A tryptophan on one of the target's helices is the landmark of this binding site, flanked by a tyrosine and several lysines. The target is a guanylate cyclase domain-containing protein from a Poribacteria bacterium, possibly a single domain of it, and the binder is a nanobody. All structures and outcomes here are model predictions, untested by experiment.

Target sequence: MKVILLSIDVHKFNLFAQQQSNSETKNFLIGYYKNIKNELPNDTWSVVKTIGDCVLLKCEAVLTPEQELVIKDLYWRISKKYTVAFNYRECEIELAAISIASYYCNDVFGKDVCNLFLKDENTFSLG

Starting nanobody: QVQLQESGGGSVQAGGSLRLSCVASGSTYPIAITDWYRQAPGKQRELVAGILSNGFTGYGDFVKGRFTISRDNAKNTVYLQMDSLKPEDTAVYYCAAELQLGVIVSPPYWGHGTQVTVSS

Co-folded model of the target and the binder:
């Protein structure tokens, strides 16, 4: 299926985490995840997964100038509270719910997803 | 800590233009965002526009292309160009700065405000 993938990362998160307790880092991440979830533009956007400070979102739409305005508005809203970088790309994906031992996770896969994470392109960044 | 000085407010006829200026000084943290907010009597303060240190801009929904925020780094000044002004734009306009505090951005530090009055 064709979607927009958007990764959101916190600037200097590793430095912050090294200077905080694990409980303080957890509380930061919970607040951060909640703020991103609350700012989602509509129900076509959803959280795929998180990896620490990296939040991966998908939108079931083609990448149009109108959708880029939506992404820019989201960047603005999140940037009012967090120093973040956004990376996004239109991707062909397969969705999976994966069980590994007693651990359950959701993920996306496909060569376009790899290109999102292999390219060193930050569309919107304060750092 | 950070001090913000607005200027450029005043009275203008509908359809006219004004340019607001905001000069920031005295900050010990990098400024992440400079904003313009406005507040009309009896209404909540609302975001007009903002500019991030990387040059990215955002606008309140009501702006609809009539206002433009910009930054002159040499003068450490942020501008709000307001065109096609309407009586509904009458308000006190506030400059605000949000500071980069590492992984978070501070709440806004506020300027004193400048009055904009648009007559029909």
């Amino acid at each position: 299926m064709k979607v927009i993938l958007l990764s959101i990362d916190v600037h200097k998160f590793n430095l912050f985490a090294q200077q905080q307790s694990n409980s303080e880092t957890k509380n930061f991440l919970i607040g951060y995840y909640k703020n991103i979830k609350n700012e989602l533009p509509n129900d076509t956007w959803s959280v795929v997964k998180t990896i620490g400070d990296c939040v991966l979102l998908k939108c079931e739409a083609v990448l149009t100038p109108e959708q880029e305005l939506v992404i820019k508005d989201l960047y603005w809203r999140i940037s009012k509270k967090y120093t973040v970088a956004f990376n996004y790309r239109e991707c062909e994906i397969e969705l999976a719910a994966i069980s590994i031992a007693s651990y359950y996770c959701n993920d996306v896969f496909g060569k376009d997803v790899c290109n999102l994470f292999l390219k060193d392109e930050n569309t919107f960044s304060l750092g | 800590q950070v001090q913000l000085q607005e200027s450029g407010g005043g009275s203008v006829q509908a359809g006219g233009s004004l340019r607001l200026s905001c000069v920031a000084s005295g900050s010990t943290y990098p400024i992440a965002i400079t904003d313009w907010y406005r507040q009309a009597p009896g209404k909540q303060r609302e975001l007009v526009a903002g500019i991030l240190s990387n040059g990215f801009t955002g606008y309140g929904d009501f702006v609809k292309g009539r206002f433009t925020i910009s930054r002159d780094n040499a003068k450490n000044t942020v501008y709000l160009q307001m065109d096609s002004l309407k009586p509904e734009d009458t308000a006190v306009y506030y400059c605000a700065a949000e500071l980069q505090l590492g992984v978070i951005v501070s709440p806004p530090y506020w300027g004193h405000g400048t009055q904009v009055t648009v007559s029909s």

Numbering is sequential along each chain, not by an antibody scheme. The nanobody's Ile33, Leu47, Leu52 and Phe56 surround that tryptophan, Trp76, while its CDR3 runs along target residues 80 to 83. Each round mutates the baseline, the best design so far.

## Round 1: Asp35Phe

Asp35, in the nanobody's CDR1, forms a salt bridge with target Lys80. Replacing it with phenylalanine is strongly disfavored by the calculation, and no reliable binding pose emerges. The ring cannot pair with lysine and may be too bulky here.

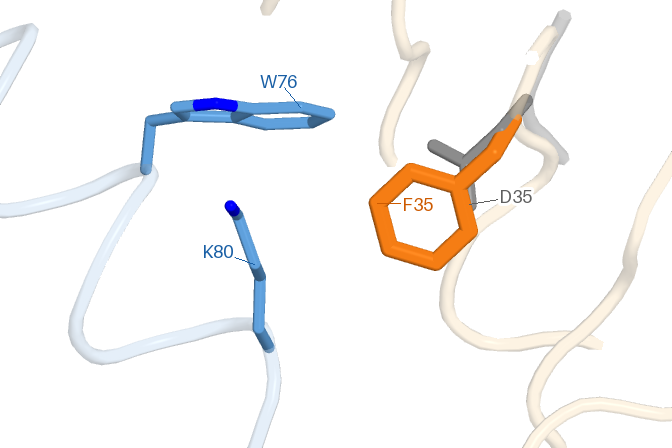
Asp35Phe near target Trp76 and Lys80, with the old side chain gray, the new one orange and target residues blue. Dashes in these pictures mark polar contacts in a single prediction; the discussion ignores those that don't recur across predictions.

## Round 2: Gly50Arg

Gly50, in CDR2, just grazes target Trp76. The calculation strongly disfavors arginine here and cannot place the binder with confidence. A long, charged side chain probably finds too little room beside the indole ring.

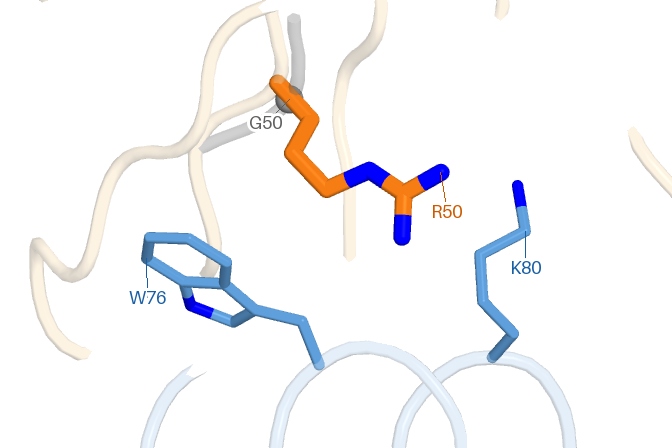
Gly50Arg with target Trp76 and Lys80.

## Round 3: Leu52Ile and Val103Leu

Leu52, in CDR2, rests against target Tyr75, Trp76 and Leu126. Val103, in CDR3, sits among target Val10, Phe16 and Phe28 and makes a backbone hydrogen bond with Thr83. The pair is heavily disfavored, leaving the pose uncertain. Both mutations preserve hydrophobicity, so shape likely matters, though either could be responsible.

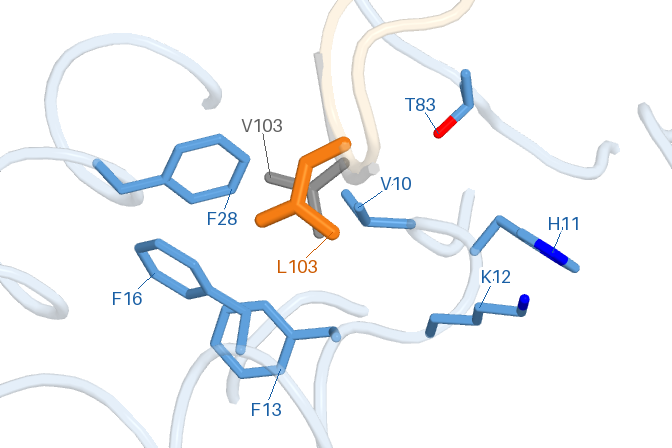
Val103Leu among target Val10, Phe16, Phe28 and Thr83.

## Round 4: Ala32Phe and Val105Glu

Ala32, in CDR1, brushes target Leu126. Val105, in CDR3, lies against target Lys80, Lys81 and Tyr82, hydrogen bonding backbone to backbone with Lys81. Together the mutations are strongly disfavored, and no dependable complex results. Glutamate might seem to suit the lysines, but it sacrifices nonpolar contact, and the new phenylalanine may crowd its surroundings.

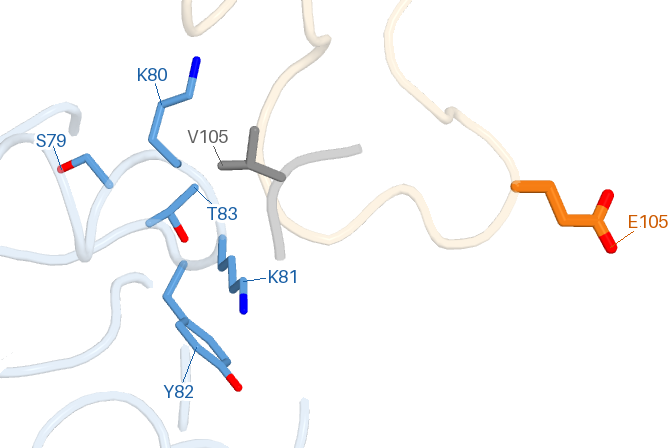
Val105Glu, laid onto the earlier design's pose, beside target Lys80, Lys81 and Tyr82.

## Round 5: Phe56Gln and Val103Arg

Phe56, in CDR2, contacts target Lys72, Tyr75, Trp76 and Phe124, while Val103 occupies the hydrophobic patch at Val10, Phe16 and Phe28. The calculation disfavors this variant by a wide margin and settles on no convincing pose. Two nonpolar contacts turn polar at once, and either loss could explain the result.

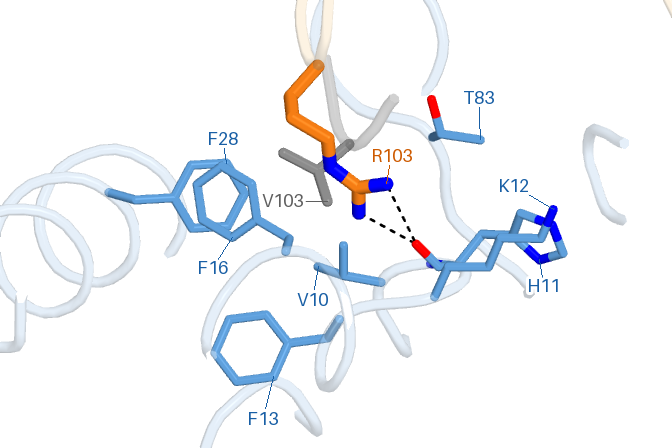
Val103Arg with target Val10, Phe16 and Phe28.

## Round 6: Ile51Thr and Val105Thr

Ile51, in CDR2, has only marginal contact with target Trp76, and Val105 lies along Lys80 to Tyr82. The two threonines are strongly disfavored, with the binder's placement left unresolved. Threonine keeps the branched shape but adds a hydroxyl, which may weaken packing within the nanobody at 51 or against the target at 105.

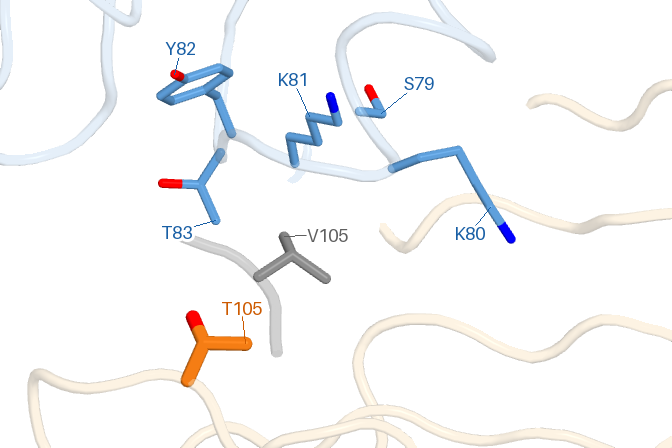
Val105Thr, laid onto the earlier design's pose, near target Lys80, Lys81 and Tyr82.

## Round 7: Phe56Pro and Ile104Leu

Phe56 covers target Lys72, Tyr75, Trp76 and Phe124, and Ile104, in CDR3, leans on target Tyr82. This combination is sharply disfavored and yields no trustworthy pose. Proline removes the aromatic ring and constrains the backbone, making it the likelier cause, although it is not tested alone.

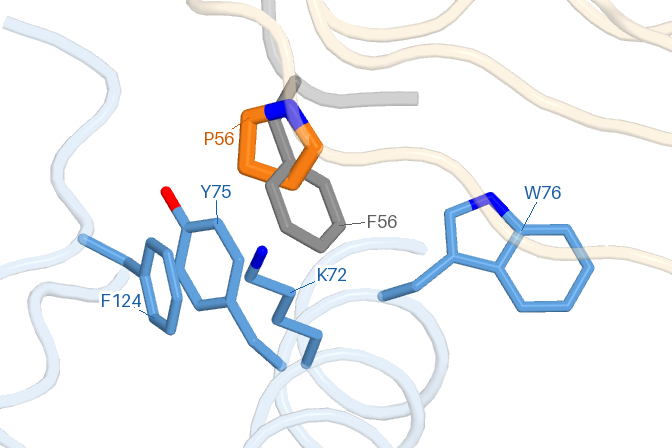
Phe56Pro with target Lys72, Tyr75, Trp76 and Phe124.

## Round 8: Glu98Arg

Glu98, in CDR3, forms a salt bridge with target Lys80. Reversing its charge is favored by the calculation, and the variant becomes the baseline. Arg98 now puts a positive charge near the lysine, which should be repulsive. Its long side chain also lies against Lys80, but the contacts do not really explain the gain.

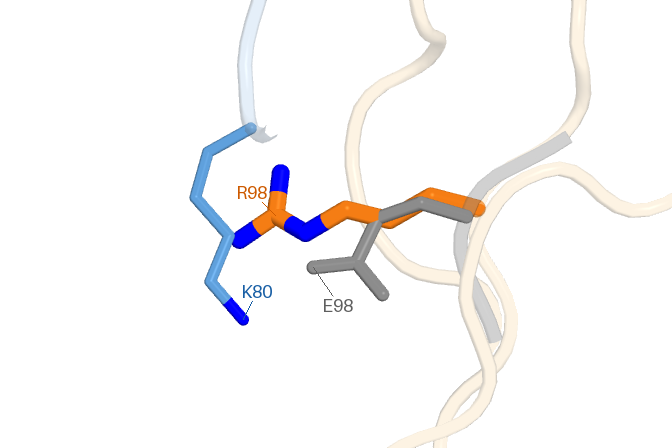
Glu98Arg beside target Lys80.

## Round 9: Asp35Glu

The nanobody's Asp35 still pairs with target Lys80. The calculation favors glutamate, which joins Arg98 in the baseline. Glu35 keeps the salt bridge and also touches target Trp76. One extra methylene apparently extends its reach without the bulk of phenylalanine.

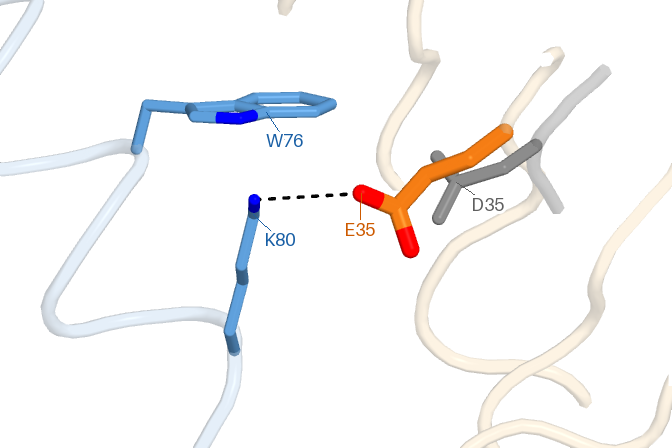
Asp35Glu with target Trp76 and Lys80.

## Round 10: Glu35Asp and Gln100Glu

Glu35 engages target Trp76 and Lys80, and Gln100, in CDR3, rests on target Thr83. The calculation is essentially indifferent to the pair, so the baseline stands. Asp35 keeps its salt bridge but loses Trp76, while Glu100 stays on Thr83 and gains a salt bridge with target Lys12. The loss and gain may cancel.

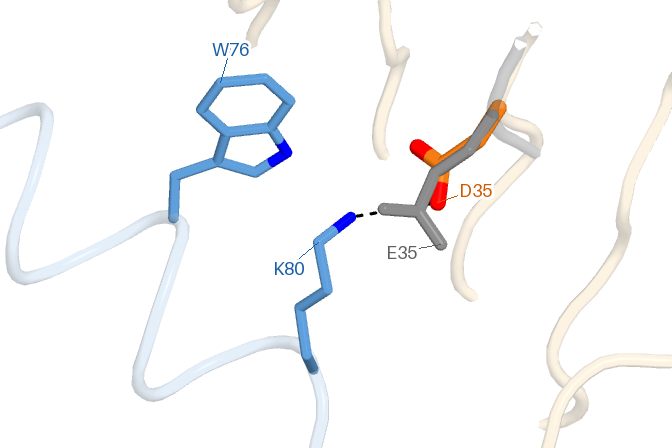
Glu35Asp near target Trp76 and Lys80.

## Round 11: Glu35Asp and Val103Pro

Glu35, which meets target Trp76 and Lys80, is shortened again, this time with proline replacing Val103 at target Val10, Phe16, Phe28 and Thr83. The variant is disfavored. Asp35 gives up Trp76, and Pro103 retains only Phe16 and a backbone hydrogen bond with Thr83.

The binder's Leu52 gains contact with Ser79, but Arg98 loses its packing against Lys80 and Ile104 leaves Tyr82. Proline plausibly fills the patch poorly and shifts CDR3, though the aspartate may share the cost.

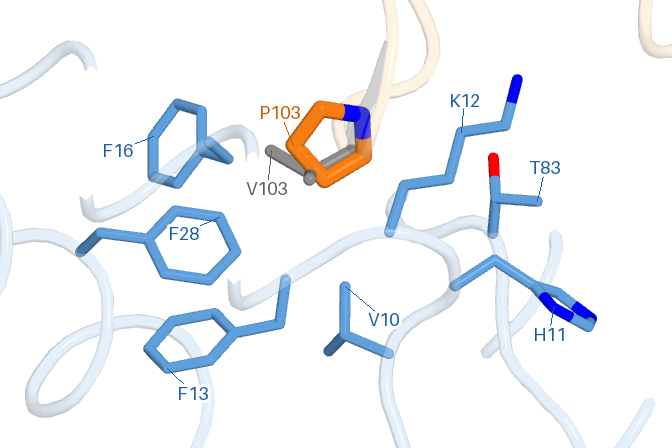
Val103Pro with target Val10, Phe16, Phe28 and Thr83.

## Round 12: Thr34Tyr and Ile104Thr

Thr34, in CDR1, has no consistent target contact, while Ile104 in the current baseline touches target Phe28 and Tyr82. The pair is favored, and both mutations are carried forward. Tyr34 likewise makes no steady contact, Thr104 keeps only Tyr82, and the binder's Gln100 gains a hydrogen bond to target Thr83. A subtle adjustment of the loops is possible, but neither mutation can be credited alone.

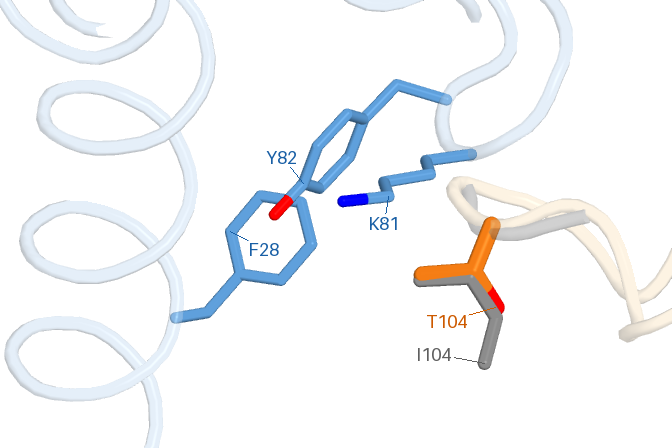
Ile104Thr near target Phe28, Lys81 and Tyr82.

## Round 13: Gly58Trp

Gly58, in CDR2, scarcely reaches target Trp76. Tryptophan here is favored by the calculation and enters the baseline. Its ring spreads across target Lys72, Asp73 and Trp76, probably covering helix surface that glycine leaves open. The binder's Glu35 loses its salt bridge with Lys80, a loss the new packing seems to outweigh.

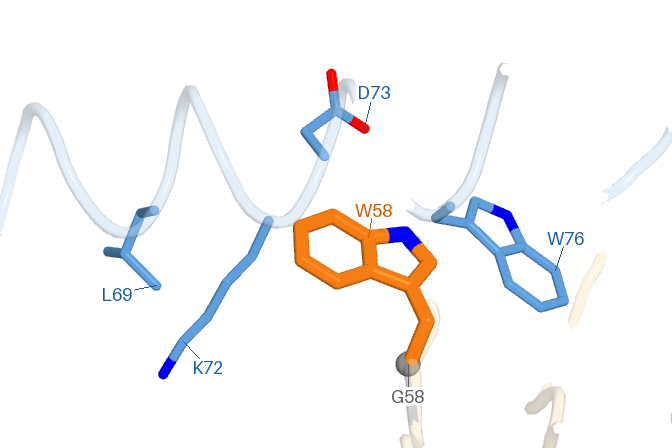
Gly58Trp with target Leu69, Lys72, Asp73 and Trp76.

## Round 14: Leu52Tyr

The binder's Leu52 now contacts target Tyr75 and Trp76. The calculation disfavors tyrosine in its place. Tyr52 keeps both contacts, reaches Ser79, and hydrogen bonds to Ser79 and the Trp76 backbone. However, the binder's Ile33 loses both Trp76 and Lys80, suggesting that the larger ring displaces a useful neighbor.

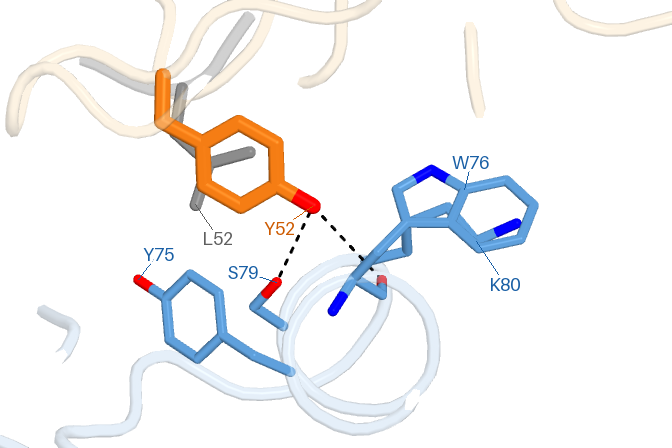
Leu52Tyr among target Tyr75, Trp76, Ser79 and Lys80.

## Round 15: Gly102Arg

Gly102, in CDR3, hydrogen bonds through its backbone to target Thr83. Arginine is neither clearly favored nor disfavored, and the baseline is retained. Arg102 bonds to target Gln19 instead, and the binder's Gln100 also loses its hydrogen bond to Thr83. The exchange appears roughly even.

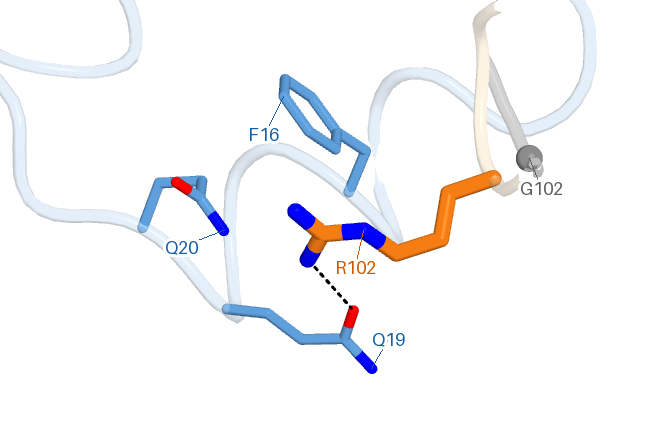
Gly102Arg near target Phe16, Gln19 and Gln20.

## The resulting design

The best design is the baseline from round 13, carrying Thr34Tyr, Asp35Glu, Gly58Trp, Glu98Arg and Ile104Thr. The calculation favors it strongly over the starting nanobody and predicts its interface with confidence.

Final nanobody: QVQLQESGGGSVQAGGSLRLSCVASGSTYPIAIYEWYRQAPGKQRELVAGILSNGFTWYGDFVKGRFTISRDNAKNTVYLQMDSLKPEDTAVYYCAARLQLGVTVSPPYWGHGTQVTVSS

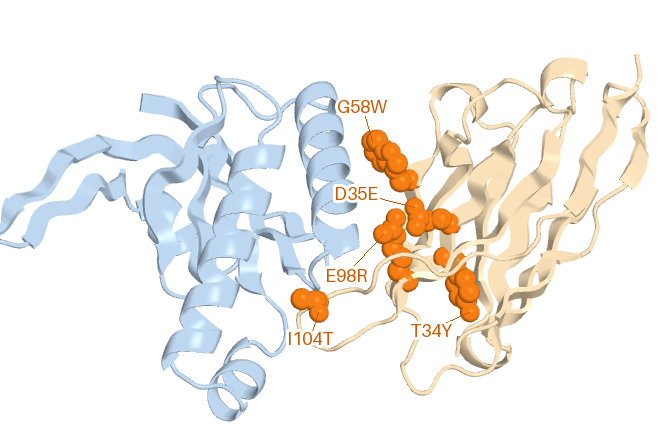
The whole final complex, with the target pale blue, the binder pale orange and side chains that differ from the start as orange spheres.

## What the target wants from a binder

The predictions favor close, largely nonpolar coverage of the helix around target Trp76. On the binder, that means Ile33, Leu47 and Leu52, aromatic rings at 56 and 58, and glutamate at 35, with Asn54 hydrogen bonding to target Tyr75.

Along CDR3, they favor keeping valine at 103 against target Val10, Phe16 and Phe28, and valine at 105 against Lys80 and Lys81. These two residues also hydrogen bond through their backbones to Thr83 and Lys81, respectively. Every variant replacing either valine or Phe56 is disfavored, though each carries a second mutation.

The substitutions to avoid, according to the calculation, include phenylalanine at 35, arginine at 50 and tyrosine at 52. Extra polar bonds are no guarantee of improvement: arginine is preferred to glutamate at 98, and the best design has no salt bridge to target Lys80.